Target, the 4'-phosphopantetheinyl transferase Npt from Actinomycetes: MIEELLPESVVAVEAHRDDPLWEAPLHPEEAVLVARAVAKRRREFAAVRGCARRAMEKLGIPARPVVSGERGAPQWPAGIVGSMTHCDGYCAAALVRATDLASLGIDAEPHGPLPEGVGASVFLPSEMSRLERLAGQRPAVHWDRILFSAKESVYKAWFPLTRQWLDFSEADITLNPAADGAPHGTLHAELLVPGPRVGDRRLQVFDGRWTVRDHLVATTVVVPHA

Starting design, an 84-residue minibinder: MKTKEELREENRKRFEEAKKDGDIFKVRKLVLEIIKEHGYDFDPDKMELSEEELFAKFVKIVREVFGEDFNPWHAYRAVLKAGF

Co-folded model of the target and the binder:
């Protein structure tokens, strides 16, 4: 699923329900972060890191623990850019060499409506108007969930480049369905605050992709080098 | 004696100050402390709920504690997404 939304240079590993990766062990350095958590949370934490280590192996680098680095961001091996996500019954990690992409973000969520009132809190008026139009055209698709996931992917790509917080209101995201009528497409994010510097350019736009498959939403954002 | 809205404004100011530091684990600790000060029993590490259920509970709580116009998403990232 998620691999199809990413350039070929990106290695993605995902686990659906019943995958052996849900039984992945934690390294001692990782276990500290969830030492007092209930079994469900420890299992999710371990499974997504199992995906990440499998992706390291596929990139041809030694598998390493994934701990929290500066300001709580996941710490990737030197020269690696990565992103992790999980939801009920699904987890994934995507890794790429920093020479191939400046940043990336991924997100997966259950395909269903957002909890009542959440959209009004986090979406721009322009975004709400576009969601209403999309819902009128394709009412079986939960466009609010896709937009929310897209904002998470934008943030995950944004944070390693800026080391700053990004509010949901500080990105204006357009979802573009594919012309074939299937539930997938592109996304375009206009940053409403000064964007990151990549090389000698300031980027004000992030681009990505989305899909609905097997009761899941997945979104990706990739940031190329300037 | 502080009104409900005065407490909400104070909580928002505490949150913005912590957010400027940029340390997500400090923000997480502060948000959970404020929630507990207001009598809510919310601990995502101890709750066996789906992420969607945790999120729904969290949004309701933070609107009550921080105000209806409070953007829950920085607090959400700190409390529910830190370490992922």
């Amino acid at each position: 699923m998620i691999e199809e939304l990413l350039p070929e240079s990106v290695v993605a590993v995902e686990a659906h329900r019943d995958d052996p990766l849900w039984e992945a062990p934690l390294h001692p350095e990782e276990a500290v972060l969830v030492a007092r958590a209930v079994a469900k949370r420890r299992r999710e934490f371990a499974a997504v890191r199992g995906c990440a280590r499998r992706a390291m192996e596929k990139l041809g680098i030694p598998a390493r623990p994934v701990v929290s680095g500066e300001r709580g961001a996941p710490q990737w091996p030197a020269g690696i850019v990565g992103s992790m996500t999980h939801c009920d019954g699904y987890c994934a990690a995507a890794l790429v060499r920093a020479t191939d992409l400046a940043s990336l973000g991924i997100d997966a969520e259950p395909h269903g409506p957002l909890p009542e009132g959440v959209g009004a809190s986090v979406f721009l008026p322009s975004e709400m108007s576009r969601l209403e139009r999309l819902a009128g055209q394709r009412p079986a698709v939960h466009w609010d969930r896709i937009l929310f996931s897209a904002k998470e992917s934008v943030y995950k790509a944004w944070f390693p480049l800026t080391r700053q917080w990004l509010d949901f209101s500080e990105a204006d995201i357009t979802l573009n369905p594919a012309a074939d009528g299937a539930p997938h497409g592109t996304l375009h994010a206009e940053l409403l605050v000064p964007g990151p510097r990549v090389g000698d350019r300031r980027l004000q736009v992030f681009d990505g992709r989305w899909t609905v498959r097997d009761h899941l939403v997945a979104t990706t954002v990739v940031v190329p080098h300037a | 004696m502080k009104t409900k809205e005065e407490l909400r404004e104070e909580n928002r100011k505490r949150f913005e100050e912590a957010k400027k530091d940029g340390d997500i684990f400090k923000v997480r600790k502060l948000v959970l402390e404020i929630i507990k000060e207001h009598g809510y029993d919310f601990d995502p590490d101890k709750m066996e709920l789906s992420e969607e259920e945790l999120f729904a509970k969290f949004v309701k709580i933070v609107r009550e504690v921080f105000g209806e116009d409070f953007n829950p998403w920085h607090a959400y990232r700190a409390v529910l997404k830190a370490g992922f």

The site on Npt was broad and chemically mixed. One part comprised the Arg36–Val38 loop, the helix bearing Arg41 and Phe45, and His86. Another offered the nonpolar side chains of Pro115, Val118 and Phe148 near the acidic Glu152, and a third was formed by the loops carrying Arg71 and Trp165. All structures were modelled, and every statement about binding is a prediction drawn from them, not a measurement.

The first trial introduced Glu51Tyr + Arg77Lys into the binder, and predicted binding was stronger. In helix 3, Glu51 had only grazed the target's His86 and Cys87, whereas Tyr51 lay against Pro110, hydrogen-bonded to Glu109 and made a backbone hydrogen bond to Asp88. In helix 4, Lys77 kept the arginine's salt bridge to target Glu152 and its contact with Tyr155, but no longer reached Leu166 or Phe168. An aromatic ring against proline is a plausible source of the gain, although the two mutations were not separated. This variant became the parent sequence.

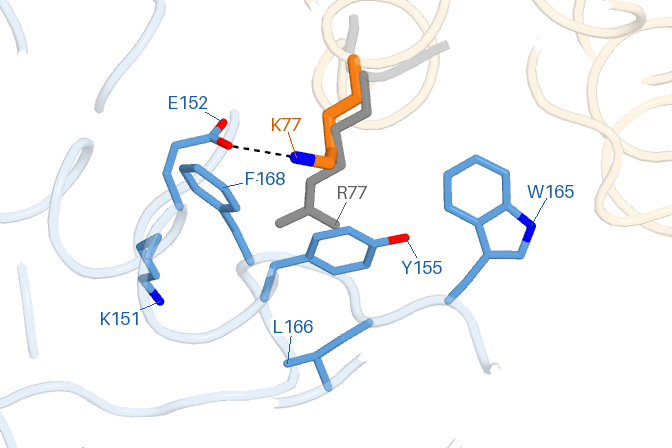
Arg77Lys, with the old side chain in gray, the new one in orange and target residues, including Glu152, Tyr155 and Leu166, in blue. In every panel, a dashed line is a polar contact in that particular model; some don't hold up in repeat predictions, and the text doesn't count them.

With Pro44Asp + Phe84Lys, the modelled interface deteriorated sharply. The binder's terminal Phe84 had nestled among target Arg41, Glu44, Phe45, Val48 and His86. Lysine gave up that packing and brought a positive charge close to Arg41. Loop residue 44 lost its marginal contact with the same arginine, and the binder shifted on the target. Lost aromatic packing and charge repulsion probably did most of the damage, and the parent sequence was retained.

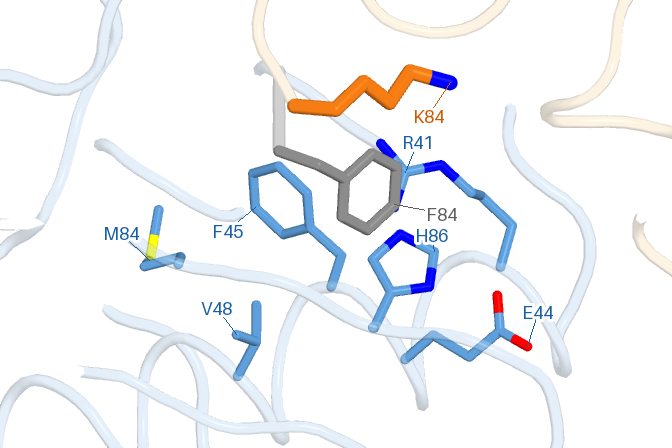
Phe84Lys among target Arg41, Phe45, Val48 and His86.

Asp45Glu + Ala56Leu was computed to be unfavorable. Binder loop residue Asp45 had formed a salt bridge with target Arg41. Glutamate, one methylene longer, preserved the contact with Ala37 and the backbone hydrogen bond to Val38 but lost the bridge, suggesting that the placement of the charge mattered. In helix 3, Leu56 touched target Pro115 as alanine had, so the extra bulk found no new partner.

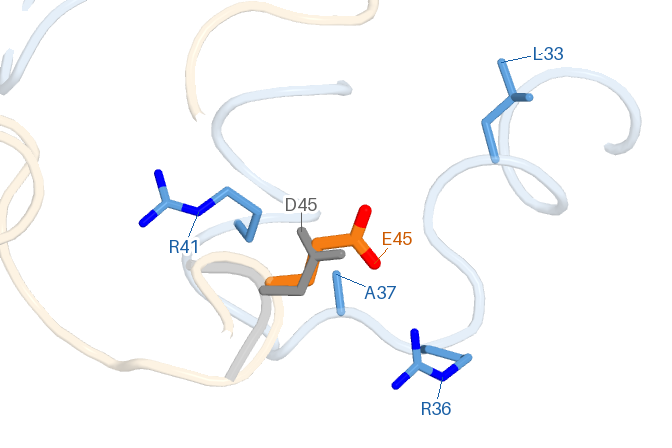
Asp45Glu beside target Arg36, Ala37 and Arg41.

Ile24Tyr + Glu48Met weakened predicted binding. Ile24, in helix 2, had touched both Arg71 and Trp165 of the target; the larger tyrosine exchanged Arg71 for Tyr155. Loop residue 48 rested on target Val38 in either form. Although contacts formed elsewhere, helix 3 lost packing against target Pro110 and Pro115, so the cost may have been paid away from the mutations.

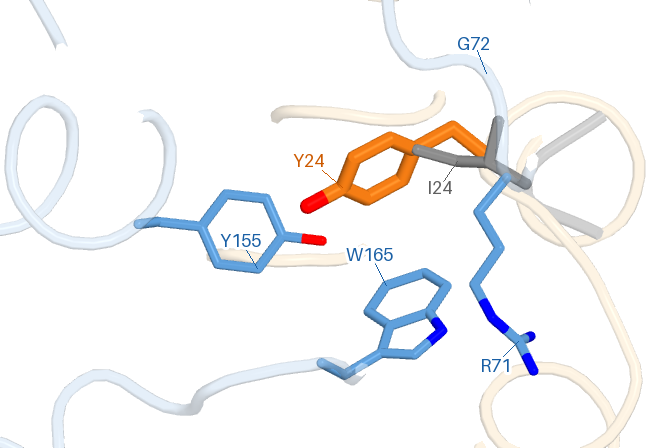
Ile24Tyr with target Arg71, Gly72, Tyr155 and Trp165.

After Lys46Val + His74Ile, predicted binding was essentially unchanged. Valine, like lysine, only skimmed target Arg36 and Val38. In helix 4, Ile74 stayed against target Trp165 but lacked the histidine's contact with Asp167 and its hydrogen bond to the Leu166 backbone. These polar interactions appeared dispensable here, but the parent sequence was kept.

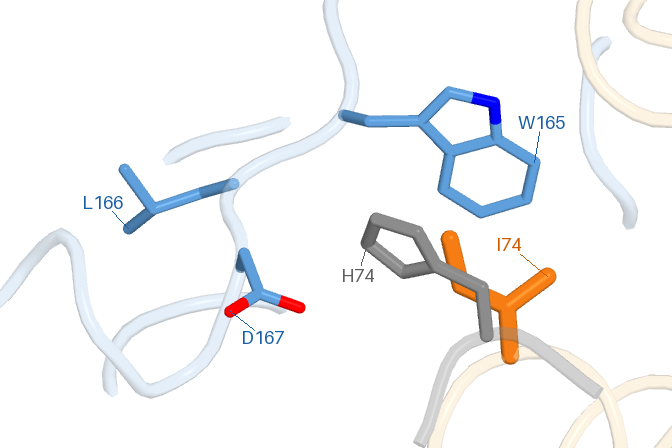
His74Ile beside target Trp165, Leu166 and Asp167.

The pair Gly22Arg + Asp45Tyr was computed to be roughly neutral. Binder loop residue Gly22 had made a backbone hydrogen bond to target Arg71. In a shifted pose, Arg22 instead touched Gln164, hydrogen-bonded to the Trp165 backbone and formed a salt bridge with Glu170. Tyr45 spread over target Val34, Arg36 and Ala37 but had no charge to offer Arg41. Gains in one loop may have offset losses in the other, and neither mutation was carried forward.

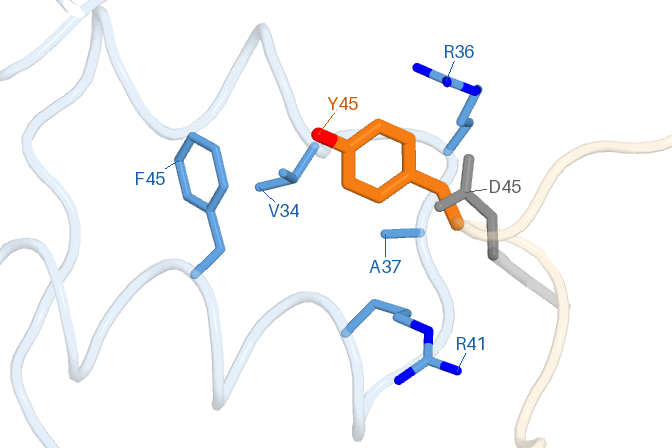
Asp45Tyr with target Val34, Arg36, Ala37 and Arg41.

Predicted binding was weaker with Asp45Trp + Phe55Leu. Tryptophan lay against target Val34, Ala37 and Arg41, again without the salt bridge. In helix 3, Phe55 had spanned target Pro115, Val118 and Phe148, of which the smaller leucine reached only Pro115. Either the missing charge pair or the thinner nonpolar packing could have been responsible.

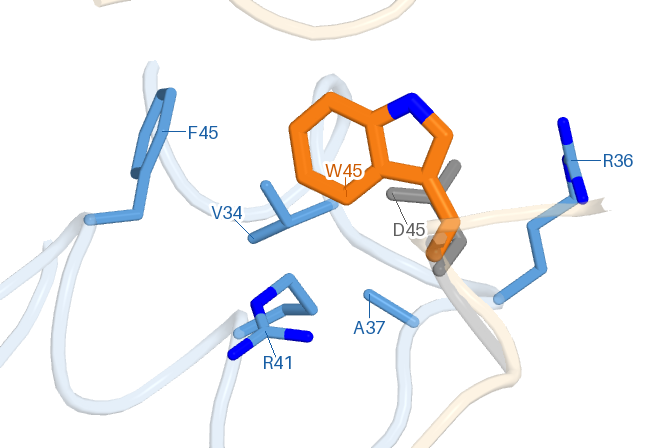
Asp45Trp near target Val34, Ala37, Arg41 and Phe45.

The single mutation Lys46Asn was computed to be strongly unfavorable. Its direct contacts did not explain this, since lysine had scarcely met the target and asparagine made no lasting contact. However, the neighboring Asp45 lost its packing on target Ala37 and its backbone hydrogen bond to Val38, and binder Tyr51 lost its bond to Asp88. Because valine had been tolerated at position 46, an altered loop conformation seemed a likelier cause than the loss of charge.

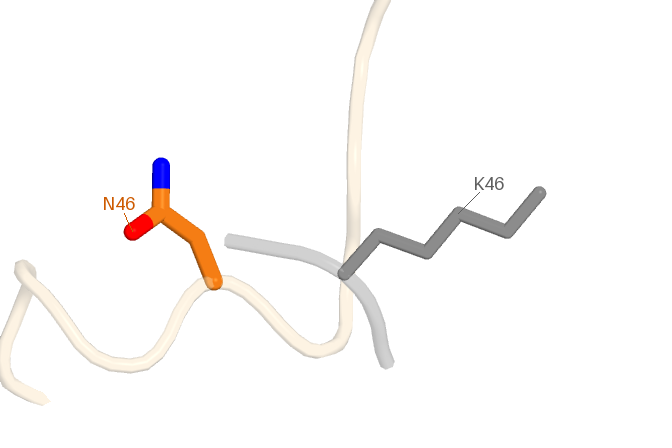
Lys46Asn, with the old binder laid onto the new pose and no target residue near enough to draw.

With Gly22Ile alone, the modelled interface improved. In place of glycine's backbone hydrogen bond to target Arg71, isoleucine packed against Arg71, Gln164 and Trp165. Binder Ile24 now bonded backbone to backbone with Arg71, while Lys19 and Val27 settled against Trp165. A branched hydrocarbon suits the face of an indole and the aliphatic stems of polar side chains, and this packing apparently outweighed some losses in helices 3 and 4. The mutation entered the parent sequence.

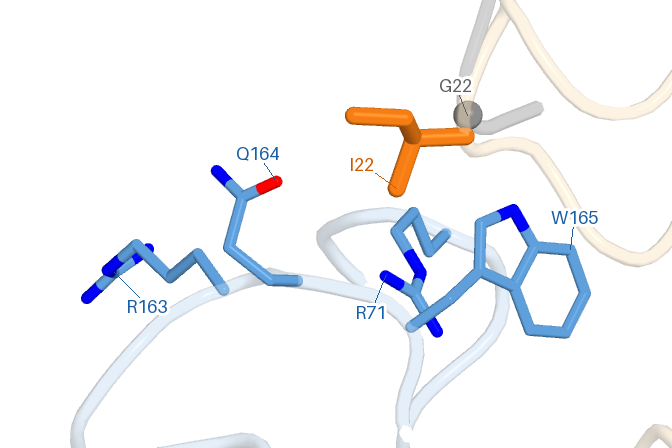
Gly22Ile among target Arg71, Arg163, Gln164 and Trp165.

Pro72Ile + Lys77Met, both in helix 4, strengthened predicted binding. Residue 72 moved its contact from target Val122 to Val118. Methionine gave up the salt bridge to target Glu152 but lay against both that residue and Tyr155. Glu152 found other partners, a hydrogen bond from binder Tyr76 and a contact with Lys81, which may explain why position 77 could do without a charge. Neither mutation could be credited alone, and both joined the parent sequence.

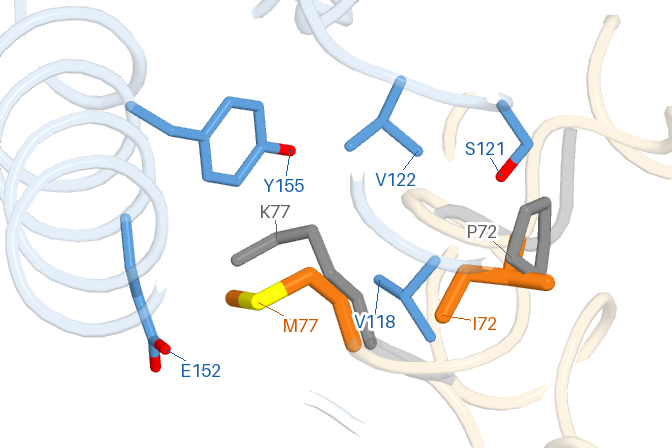
Pro72Ile + Lys77Met with target Val118, Val122, Glu152 and Tyr155.

Ile22Gly + Tyr51Glu restored two starting residues, and the modelled interface deteriorated. Glycine recovered its backbone bond to target Arg71 but could not replace the isoleucine's packing against Arg71, Phe159, Gln164 and Trp165. Glu51 gained a salt bridge with target Arg41, yet left Pro110 and approached the like-charged Glu44. The result agreed with the earlier benefit of Ile22 but left the contribution of Tyr51 unresolved.

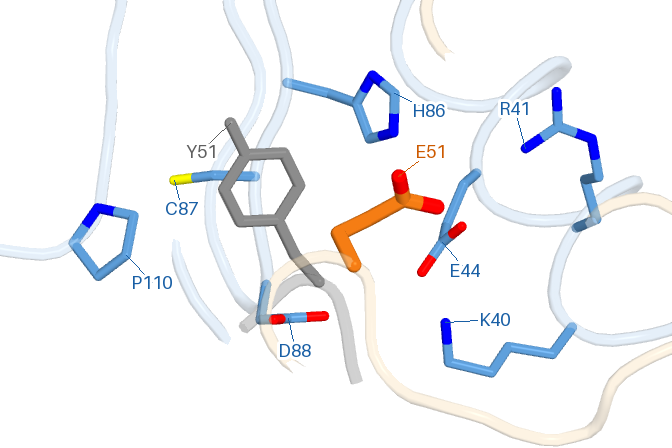
Tyr51Glu near target Arg41, Glu44, His86, Asp88 and Pro110.

Asp21Glu + Arg63Tyr made little difference to predicted binding. Both binder residues had been at the fringe of the interface. Glu21, in helix 1, added a backbone hydrogen bond to target Arg71, and Tyr63, in helix 3, bonded to Ser121 and the Gly117 backbone. Such peripheral bonds may only have replaced bonds to water, and the pair was not adopted.

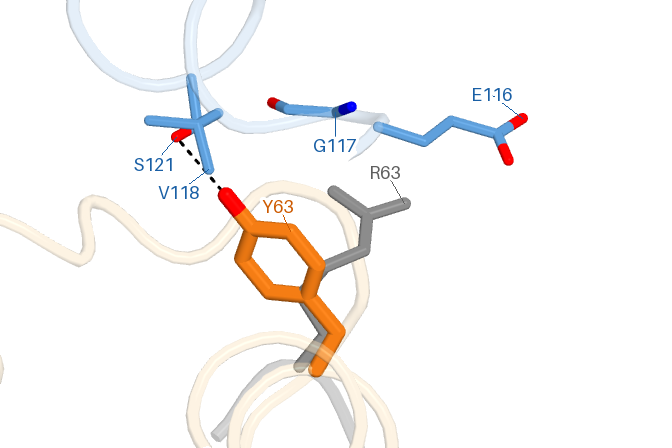
Arg63Tyr beside target Glu116, Gly117, Val118 and Ser121.

The modelled interface held steady with Ala56Gly + Phe84Tyr. Binder residue 56 remained at the edge of target Pro115. Tyr84 kept most of the phenylalanine's packing, including that on target Phe45, Val48 and His86, and added a hydrogen bond to Arg41. The contrast with lysine suggested that the aromatic ring was the important feature. The parent sequence stood.

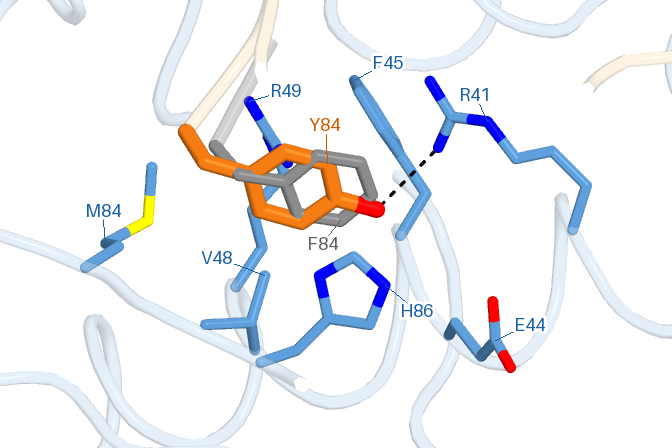
Phe84Tyr among target Arg41, Phe45, Val48 and His86.

Phe55Gln + Tyr76Trp left predicted binding about level. Gln55 traded packing on target Leu114, Pro115 and Phe148 for a hydrogen bond to Arg145. In helix 4, Trp76 kept the tyrosine's interactions with target Phe148 and Glu152 and extended to Pro115. The larger ring may have covered some of the surface that Phe55 vacated. Neither mutation was retained.

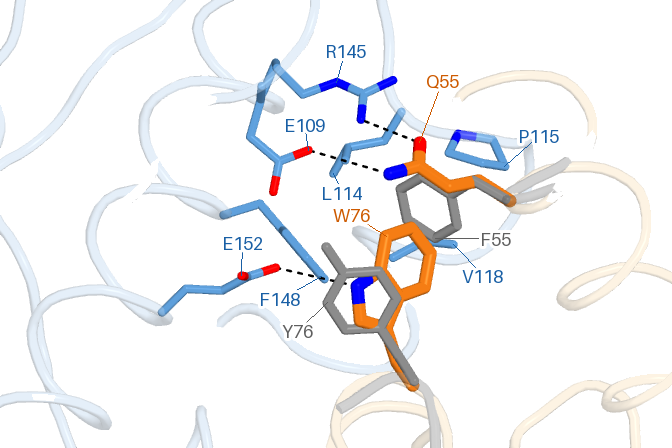
Phe55Gln + Tyr76Trp with target Pro115, Arg145, Phe148 and Glu152.

With Asp23Trp + Trp73Met, predicted binding was much weaker. Trp73, in helix 4, had touched target Phe148, Glu152, Tyr155, Asp167 and Phe168 while hydrogen-bonding to the Leu166 backbone. Methionine, lacking both the broad ring and its NH donor, kept only Tyr155 and Phe168. Loop residue 23 went from slight contact to none that persisted, and the adjacent Ile22 lost its packing on target Arg71, Gln164 and Trp165. Both mutations may therefore have contributed.

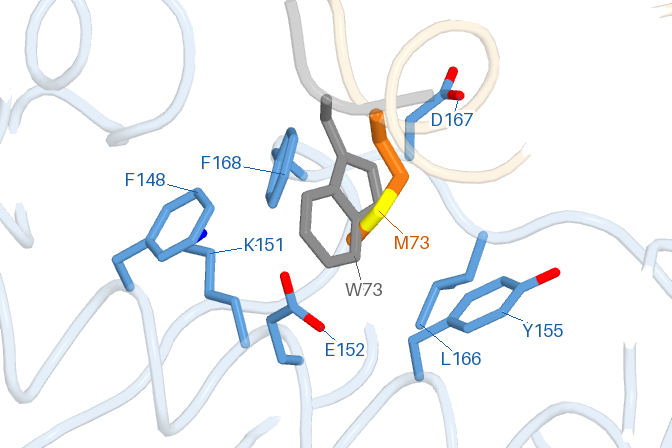
Trp73Met among target Phe148, Glu152, Tyr155, Leu166 and Phe168.

The best design of the series carried Gly22Ile + Glu51Tyr + Pro72Ile + Arg77Met, and its predicted binding was far stronger than that of the start.

Final design: MKTKEELREENRKRFEEAKKDIDIFKVRKLVLEIIKEHGYDFDPDKMELSYEELFAKFVKIVREVFGEDFNIWHAYMAVLKAGF

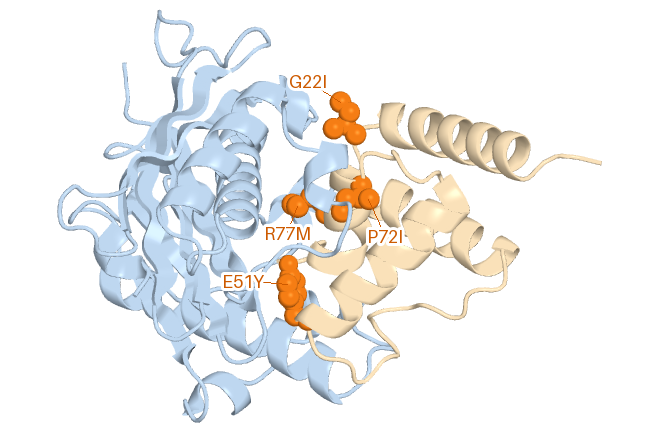
The final complex, with the target in pale blue, the binder in pale orange and the side chains that differ from the start as orange spheres.

Overall, the predictions favored a binder with close nonpolar packing across the site, supported by a few well-placed polar groups. The clearest gain was a branched aliphatic residue at position 22, against target Arg71 and Trp165. Paired mutations suggested, less directly, tryptophan at 73 among the target's aromatic residues, phenylalanine or tyrosine at 84, and an aromatic ring over target Pro115 and Phe148 from position 55 or 76. Binder Tyr51, Ile72 and Met77 belonged to favorable pairs, and of the residues tried at 45, only aspartate formed the salt bridge to target Arg41. The predictions argued against asparagine at 46, a positive charge at 84 and a smaller side chain at 73, and gave little reward for extra hydrogen bonds at the rim.